The target was CpdA from Alteromonadales, a phosphodiesterase that hydrolyses 3',5'-cyclic AMP. The site was a stretch of surface loops and the helices beside them, and the binder was an 80-residue miniprotein that laid a beta sheet against it. All structures and outcomes here came from a prediction model, not from measurement, and may not reflect real binding.

Target sequence: MLPEGRVCPQLLQITDTHLFGSPEKSLLGVNTRDSFHAVLDLIEQQPAEIDAFLATGDISQDDSISSYSAFAHGIARFAAPCYWIPGNHDDPRIMATELDNPTLHAAKQIVYPKWQVLLLDSQVKKHTYGFLSESQLLFVEKAVAEYPDRHCLVLLHHNPIPVGCRWLDQHQLKNGSQFLDLLSRLPQVKGVVWGHVHQTLDRMHNGIRLLSTPSTCIQFKPNCDQFTLDTVAPGYRRLTLLDDGEIDTEVLRLKDNPFAPNLASKGY

Starting binder: MVRVSLYKDGDFEMLQIKIGDDFIAVDSEGYAKLEDENNNSAQVDLKNVDYSELTDDEIKRFLAFRELVYKKAKELGFDV

Co-folded model of the target and the binder:
Amino acid sequence: MLPEGRVCPQLLQITDTHLFGSPEKSLLGVNTRDSFHAVLDLIEQQPAEIDAFLATGDISQDDSISSYSAFAHGIARFAAPCYWIPGNHDDPRIMATELDNPTLHAAKQIVYPKWQVLLLDSQVKKHTYGFLSESQLLFVEKAVAEYPDRHCLVLLHHNPIPVGCRWLDQHQLKNGSQFLDLLSRLPQVKGVVWGHVHQTLDRMHNGIRLLSTPSTCIQFKPNCDQFTLDTVAPGYRRLTLLDDGEIDTEVLRLKDNPFAPNLASKGY
Amino acid sequence: MVRVSLYKDGDFEMLQIKIGDDFIAVDSEGYAKLEDENNNSAQVDLKNVDYSELTDDEIKRFLAFRELVYKKAKELGFDV
Repeated sequence: MLPEGRVCPQLLQITDTHLFGSPEKSLLGVNTRDSFHAVLDLIEQQPAEIDAFLATGDISQDDSISSYSAFAHGIARFAAPCYWIPGNHDDPRIMATELDNPTLHAAKQIVYPKWQVLLLDSQVKKHTYGFLSESQLLFVEKAVAEYPDRHCLVLLHHNPIPVGCRWLDQHQLKNGSQFLDLLSRLPQVKGVVWGHVHQTLDRMHNGIRLLSTPSTCIQFKPNCDQFTLDTVAPGYRRLTLLDDGEIDTEVLRLKDNPFAPNLASKGY
Repeated sequence: MVRVSLYKDGDFEMLQIKIGDDFIAVDSEGYAKLEDENNNSAQVDLKNVDYSELTDDEIKRFLAFRELVYKKAKELGFDV
């Protein structure tokens, strides 16, 4: 629900936090709790109001109860609700118990005056890649039919298009072309937002804005055939959903990147 | 009504089964994701099913259902 007088939702996407149950653990040389909190500090420094957080998966690296509790503790610094989906590293059963409180929601649909936001589950257990089942695709069709006069933003964890990294693209949404073909027949859909790739992307595809967002911990170097870490800083994405169906968006990153990864790493 | 379809793109395959308002997606390694009309989901490994909480009759019914699914999957070209 938006504050009185506001019609354009202001949403923040945070993604791929990769938290561990142990507060001392690092992923590829980066303490993921420390970098997560640094990104939350950056968010707190911005003057803009926050209507909701969108957590687009890979919240936990080790699926421990403590890792999900750490996410909940961090996000509790803010009054705004947080809506989450699982990524390929997450355990949805644990998420359902640990990320369920007055401000943390498993909701699949958020309805605003001029927009709706759909949160899809692309997880395939035991696999890094994603797939959107017929159930998920039908849900999109039904949601658009339910609110035919609202613009629609769709979120999922996995990239629906290749991003140009062969090692990473083998783990994309396997039916990404089927998904985007469906969306091309739904003119209400104005944007698709994902995590997973630990990269910034902003591209148009048949009138649909395609957006990816940096991780709060480690980043992947674009256009690499093999696993390669980037030196750019952790960050998050702001999304303001305008009445005309345009999306005003910005990626914000930590300054002077205090979280240098181990660049000799070959995977995670 | 039961509807079965096969998604295939290159080497990737996913068998999809709709039973009433429930959906089942099965990959080529036997992992299944079950979803209901409210997007509640569960995932199970069809090759390593834990029968310990099921009666003998429930196990028999499950195995018969699984055999029908595999037969239909083979008819559609799914490698099981």

At the outset, the binder's Tyr7, Phe12, Met14 and Gln16 gathered around the target's Phe131, while its Arg3 and Lys33 formed salt bridges with the target's Glu134 and Asp121. Each round made swaps in the best binder so far, the incumbent, and was compared with it.

## Round 1: Phe12Gln/Gln16Ile

Both swaps fell on the binder's second strand. Phe12 had rested against the target's Tyr129, Phe131 and Lys174, while Gln16 touched Phe131 and hydrogen-bonded to the backbone of Glu134.

This binder was predicted to be a far weaker hit than the incumbent. It could not be placed reliably on the target. Glutamine lacks the aromatic face and isoleucine cannot make the side-chain hydrogen bond, so either loss may have mattered.

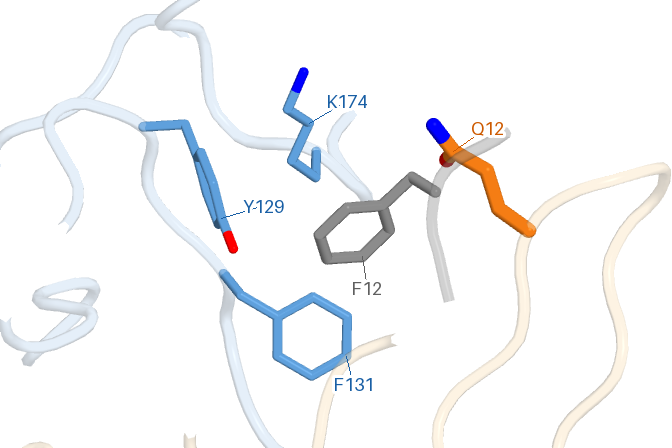
Phe12Gln near the target's Tyr129, Phe131 and Lys174, overlaid on the earlier pose, with the old side chain gray, the new one orange and target residues blue. Dashes in these pictures mark polar contacts in a single prediction; some don't hold up in repeat predictions, and the text doesn't count them.

## Round 2: Glu29His/Asn39Asp

The binder's Glu29, in a loop, had only grazed the target's His127. Asn39, on the fifth strand, lay against the target's Lys108 and hydrogen-bonded to Gln136.

The thing to know about this pair is that it sharply weakened the predicted interaction. No trustworthy pose emerged. Aspartate keeps asparagine's shape but cannot donate a hydrogen bond, which was one possible cost.

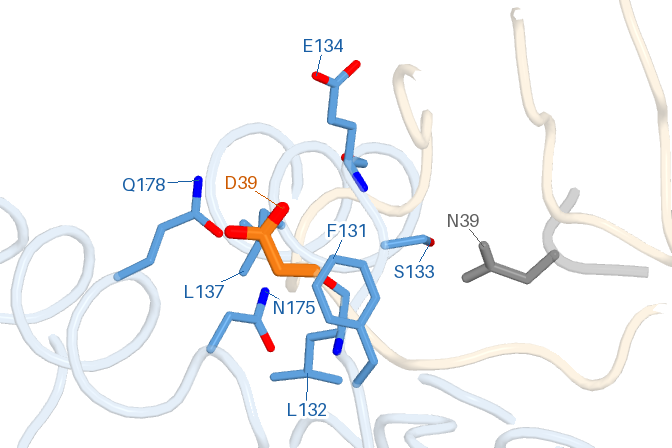
Asn39Asp overlaid on the earlier pose, with target residues including Phe131, Ser133 and Glu134.

## Round 3: Phe12Val/Phe23Gln/Glu29Asp

The binder's Phe12 had covered the target's aromatic patch, and Phe23, on the third strand, had leaned on the target's Glu134, Ser135 and Leu138. Glu29 sat at the fringe.

The variant showed a large loss of predicted affinity, and its placement was uncertain. Removing both rings probably gave up much nonpolar packing.

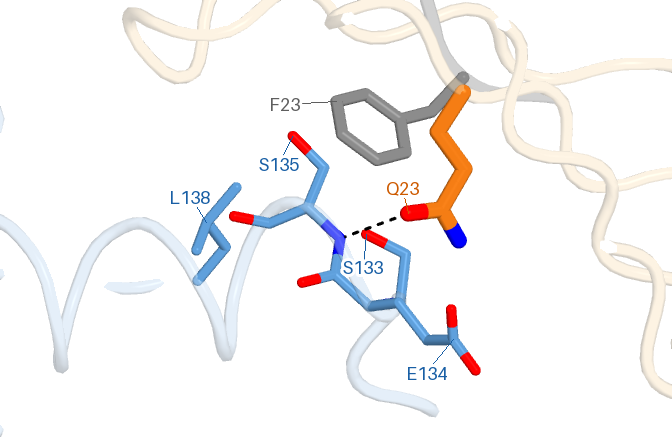
Phe23Gln beside the target's Glu134, Ser135 and Leu138.

## Round 4: Met14Leu/Phe23Leu/Glu35Trp

The binder's Met14 had touched the target's Phe131, and Phe23 the helix carrying Leu138. Glu35, on the fourth strand, had hydrogen-bonded to the target's Ser133 and Gln136.

This binder was expected to bind far less avidly than the incumbent. The model found no convincing arrangement. The leucines preserved nonpolar character, but tryptophan put a bulky ring where a carboxylate had accepted hydrogen bonds, making it a plausible suspect.

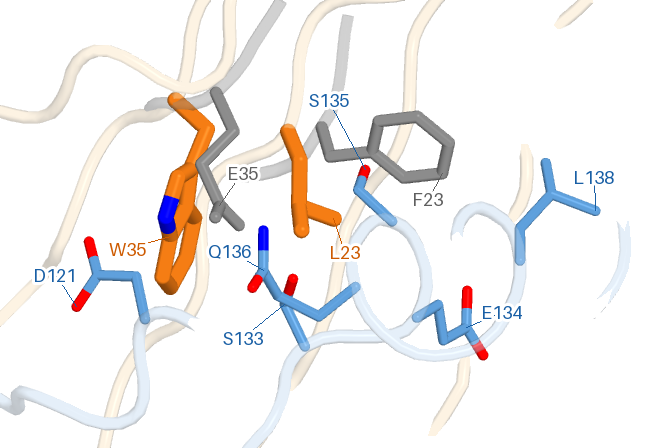
Glu35Trp and Phe23Leu near the target's Ser133, Ser135, Gln136 and Leu138.

## Round 5: Met14Ala/Asp27Phe/Lys33Met

Here the binder's Met14, against the target's Phe131, changed along with Asp27, which had hydrogen-bonded to the target's His127. Lys33 had paired with the target's Asp121 and reached the backbone of Gln123.

The prediction was a much weaker hit, without a dependable pose. Methionine has roughly lysine's reach but no charge, phenylalanine cannot replace aspartate's hydrogen bond, and alanine offers little packing. Any of these could have contributed.

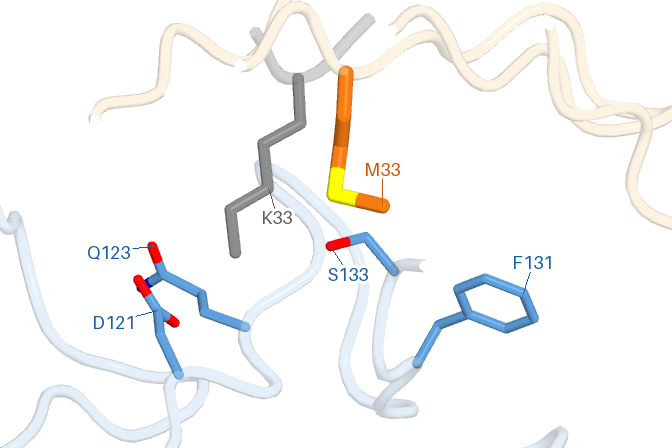
Lys33Met beside the target's Asp121 and Gln123.

## Round 6: Glu29Met/Glu35Arg/Asp36Glu

The binder's Glu29 and Asp36 had merely brushed the target's His127 and Ser135, respectively. Glu35 was more engaged, bonding to Ser133 and Gln136.

These swaps weakened the modelled interaction plainly, though not drastically. The pose was again unresolved. Arginine reversed the charge at position 35 and replaced an acceptor with a donor, which may have suited those partners poorly.

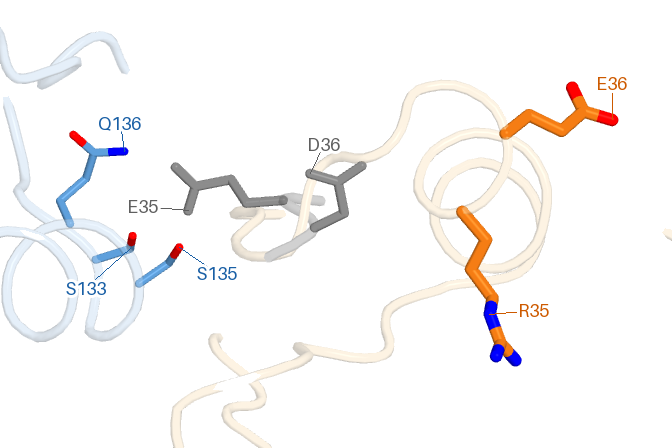
Glu35Arg and Asp36Glu overlaid on the earlier pose, near the target's Ser133, Ser135 and Gln136.

## Round 7: Tyr7Ser/Glu29Asp/Tyr31Phe

The binder's Tyr7, on the first strand, had nestled against the target's Phe131, Asn175 and Gln178. Tyr31 lay along the target's Lys126, and Glu29 skimmed His127.

Predicted affinity fell steeply, leaving no credible complex. The changes at 29 and 31 were chemically modest, so suspicion fell on serine, which keeps a hydroxyl but cannot fill a ring's space.

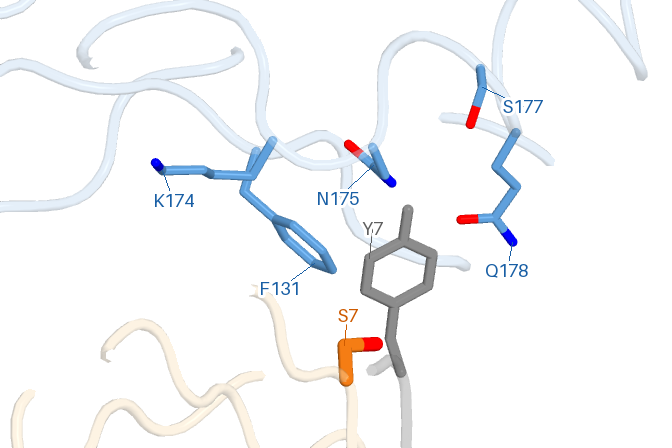
Tyr7Ser near the target's Phe131, Asn175 and Gln178.

## Round 8: Tyr7Ile/Gln43His

The binder's Tyr7, beside the target's Phe131, was now changed together with Gln43. That fifth-strand residue had hydrogen-bonded to the target's Gln123 and to the backbone of Lys125, against which it also packed.

The model expected this variant to bind much less avidly and could not settle its position. Nonpolar character alone may not have sufficed at position 7, although the histidine could also have been responsible.

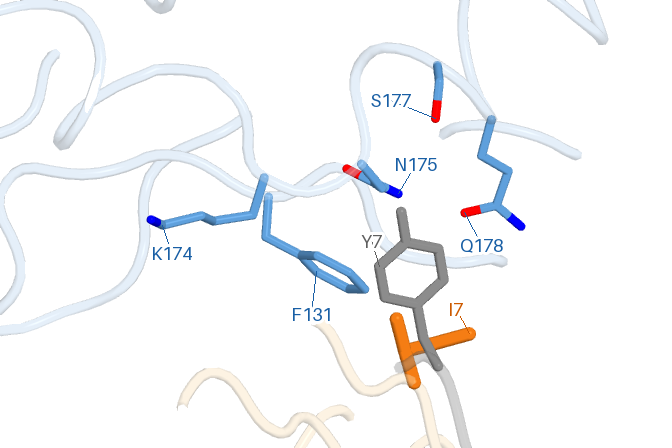
Tyr7Ile near the target's Phe131, Asn175 and Gln178.

## Round 9: Glu13Lys/Gln43Tyr/Val49Ile

The binder's Glu13, on the second strand, and Val49, in a loop, had no lasting contact with the target. Gln43 had engaged the target's Gln123 and Lys125.

This binder was predicted to be a far stronger hit, and it became the incumbent. Tyr43 hydrogen-bonded to both the side chain and the backbone of Gln123 and packed against Lys125, though the bond to that lysine's backbone was gone. Tyrosine probably suited the spot by offering a broad ring with a polar tip. Lys13 and Ile49 stayed off the interface, but indirect contributions could not be excluded.

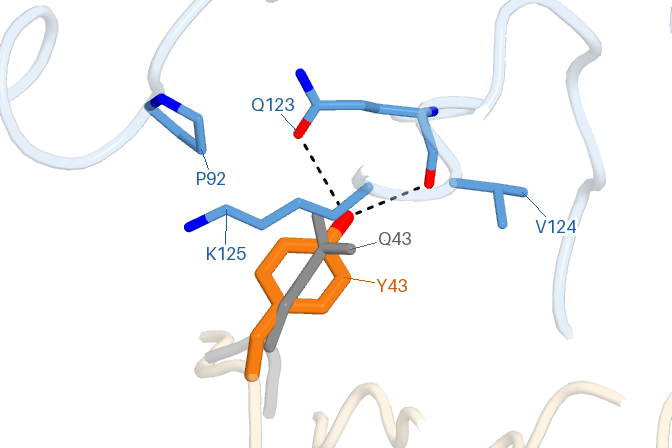
Gln43Tyr beside the target's Gln123, Val124 and Lys125.

## Round 10: Phe12Asp/Asn39Gln

In the new incumbent, Phe12 still met the target's Tyr129, Phe131 and Lys174, and Asn39 hydrogen-bonded to the target's Gln136.

The pair greatly weakened the computed interaction, and no reliable pose remained. A carboxylate is costly to bury against aromatic rings, and the longer amide at 39 may have misplaced its hydrogen bond.

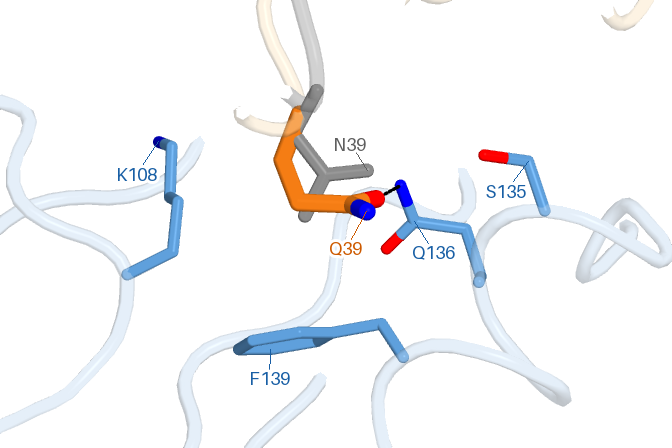
Asn39Gln near the target's Lys108, Gln136 and Phe139.

## Round 11: Tyr7Thr/Asn39Trp/Tyr43Gln

The binder's Tyr7 had packed on the target's Phe131, Asn175 and Gln178 and bonded to the backbone of Lys174. Asn39 had bonded to the target's Gln136, and Tyr43 to Gln123.

The variant suffered a large predicted affinity loss. Trp39 spread across the target's Lys108, Leu119, Leu120, Asp121, Gln136 and Phe139, and the binder's residues 38 to 40 gained hydrogen bonds to Lys108. But Thr7 kept only Phe131, and Gln43 lacked the bond to Gln123's backbone. The new contacts apparently did not repay the loss of the tyrosines, though tryptophan's own effect was not isolated.

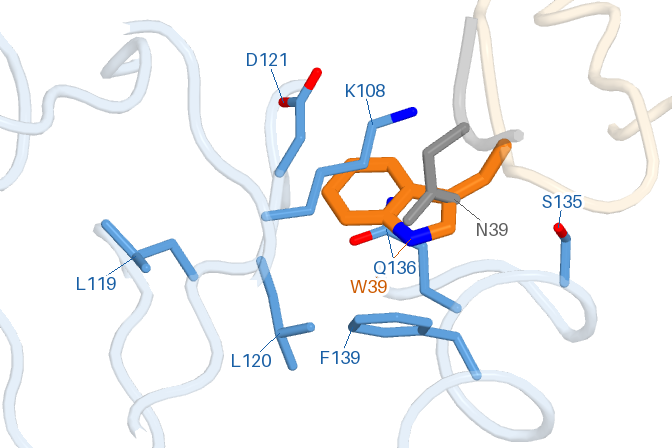
Asn39Trp among the target's Lys108, Leu119, Leu120, Gln136 and Phe139.

## Round 12: Asp9Asn/Glu35Asp/Tyr43Phe

The binder's Asp9 had hardly reached the target's Lys174. Glu35 had bonded to the target's Ser133 and Gln136, and Tyr43 to Gln123.

This binder was expected to bind far less avidly than the incumbent, and its orientation was undetermined. The swaps looked conservative, but hydrogen bonds depend on geometry. Aspartate may have fallen short of its partners, and phenylalanine had no hydroxyl to offer.

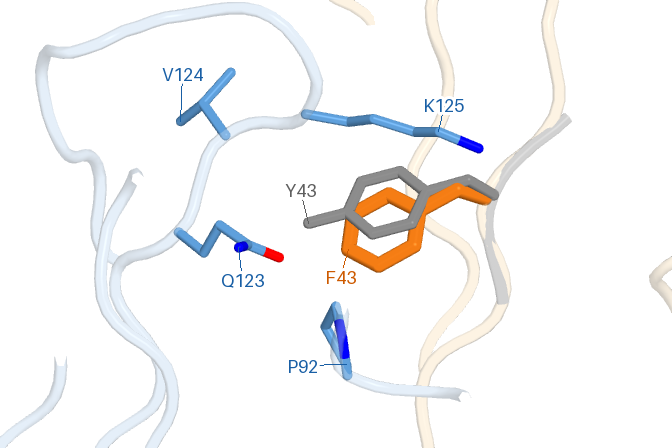
Tyr43Phe beside the target's Gln123 and Lys125.

## Round 13: Asp27Asn/Tyr31Arg/Glu35Asp

The binder's Asp27 had bonded to the target's His127, Tyr31 had lain against Lys125 and Lys126, and Glu35 had linked Ser133 and Gln136.

The model predicted a much weaker hit, with no well-defined pose. Arginine brought positive charge toward the target's lysines, where repulsion was plausible, and the shortened acid at 35 was again a suspect.

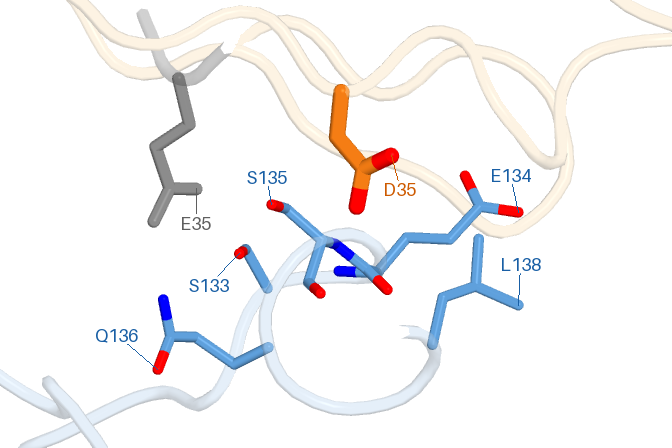
Glu35Asp overlaid on the earlier pose, near the target's Ser133, Ser135 and Gln136.

## Round 14: Ile17Val/Ile24Leu

The binder's Ile17 and Ile24, on the second and third strands, had made no sustained contact with the target.

The thing to know about these swaps is that they greatly strengthened the predicted interaction, and both were kept. Neither new residue steadily touched the target, but the backbone of the binder's Glu53 gained a hydrogen bond to the target's Arg93. Repacking within the binder may have adjusted its fit, though the contacts did not establish the cause.

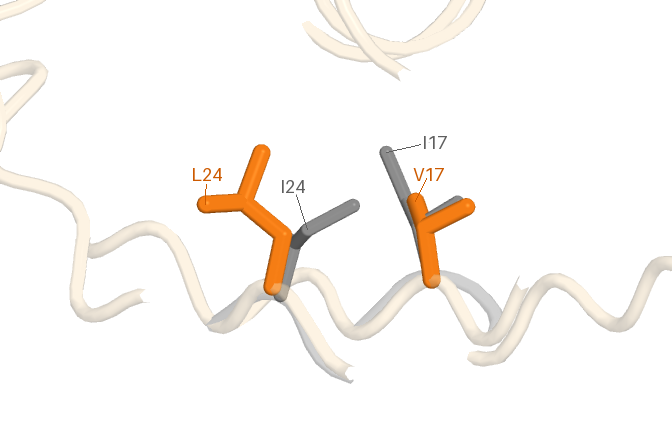
Ile17Val and Ile24Leu, with no target residue close enough to be drawn.

## What the target wants

The best design was that of round 14, carrying Glu13Lys/Ile17Val/Ile24Leu/Gln43Tyr/Val49Ile. It had a confidently modelled interface and was predicted to bind far better than the start.

Final binder: MVRVSLYKDGDFKMLQVKIGDDFLAVDSEGYAKLEDENNNSAYVDLKNIDYSELTDDEIKRFLAFRELVYKKAKELGFDV

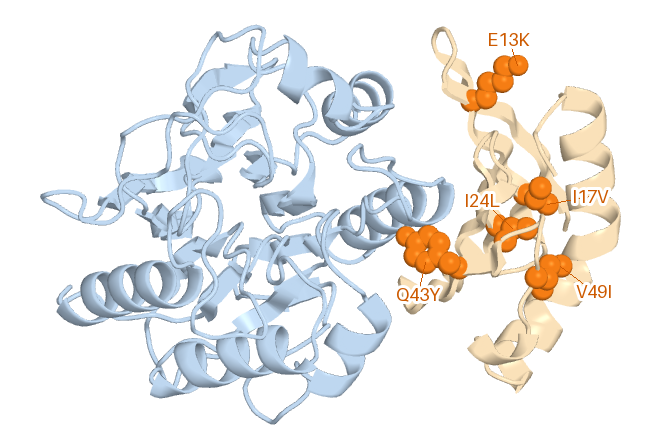
The final complex, with the target pale blue, the binder pale orange and side chains that differ from the start as orange spheres.

Because swaps always came in groups, preferences at single positions remained inferences. The predictions favored aromatic rings at binder positions 7 and 12, supported by Met14 and Gln16, around the target's Phe131. They also favored Phe23 against the target's Leu138, Tyr31 along Lys126, and a ring with a hydroxyl at 43, facing Gln123 and Lys125.

Among the polar contacts, the favored binder kept positive Arg3 and Lys33 opposite the target's Glu134 and Asp121, and acidic Asp27 and Glu29 at His127. It used a full-length glutamate at 35 for the target's Ser133 and Gln136, with a short amide at 39 nearby. Its Glu53 backbone and a salt bridge from Glu58 engaged the target's Arg93.

The predictions disfavored combinations that removed those rings, stripped polar groups, or changed the reach or charge of position 35. They favored keeping that contact face while making small nonpolar adjustments away from it.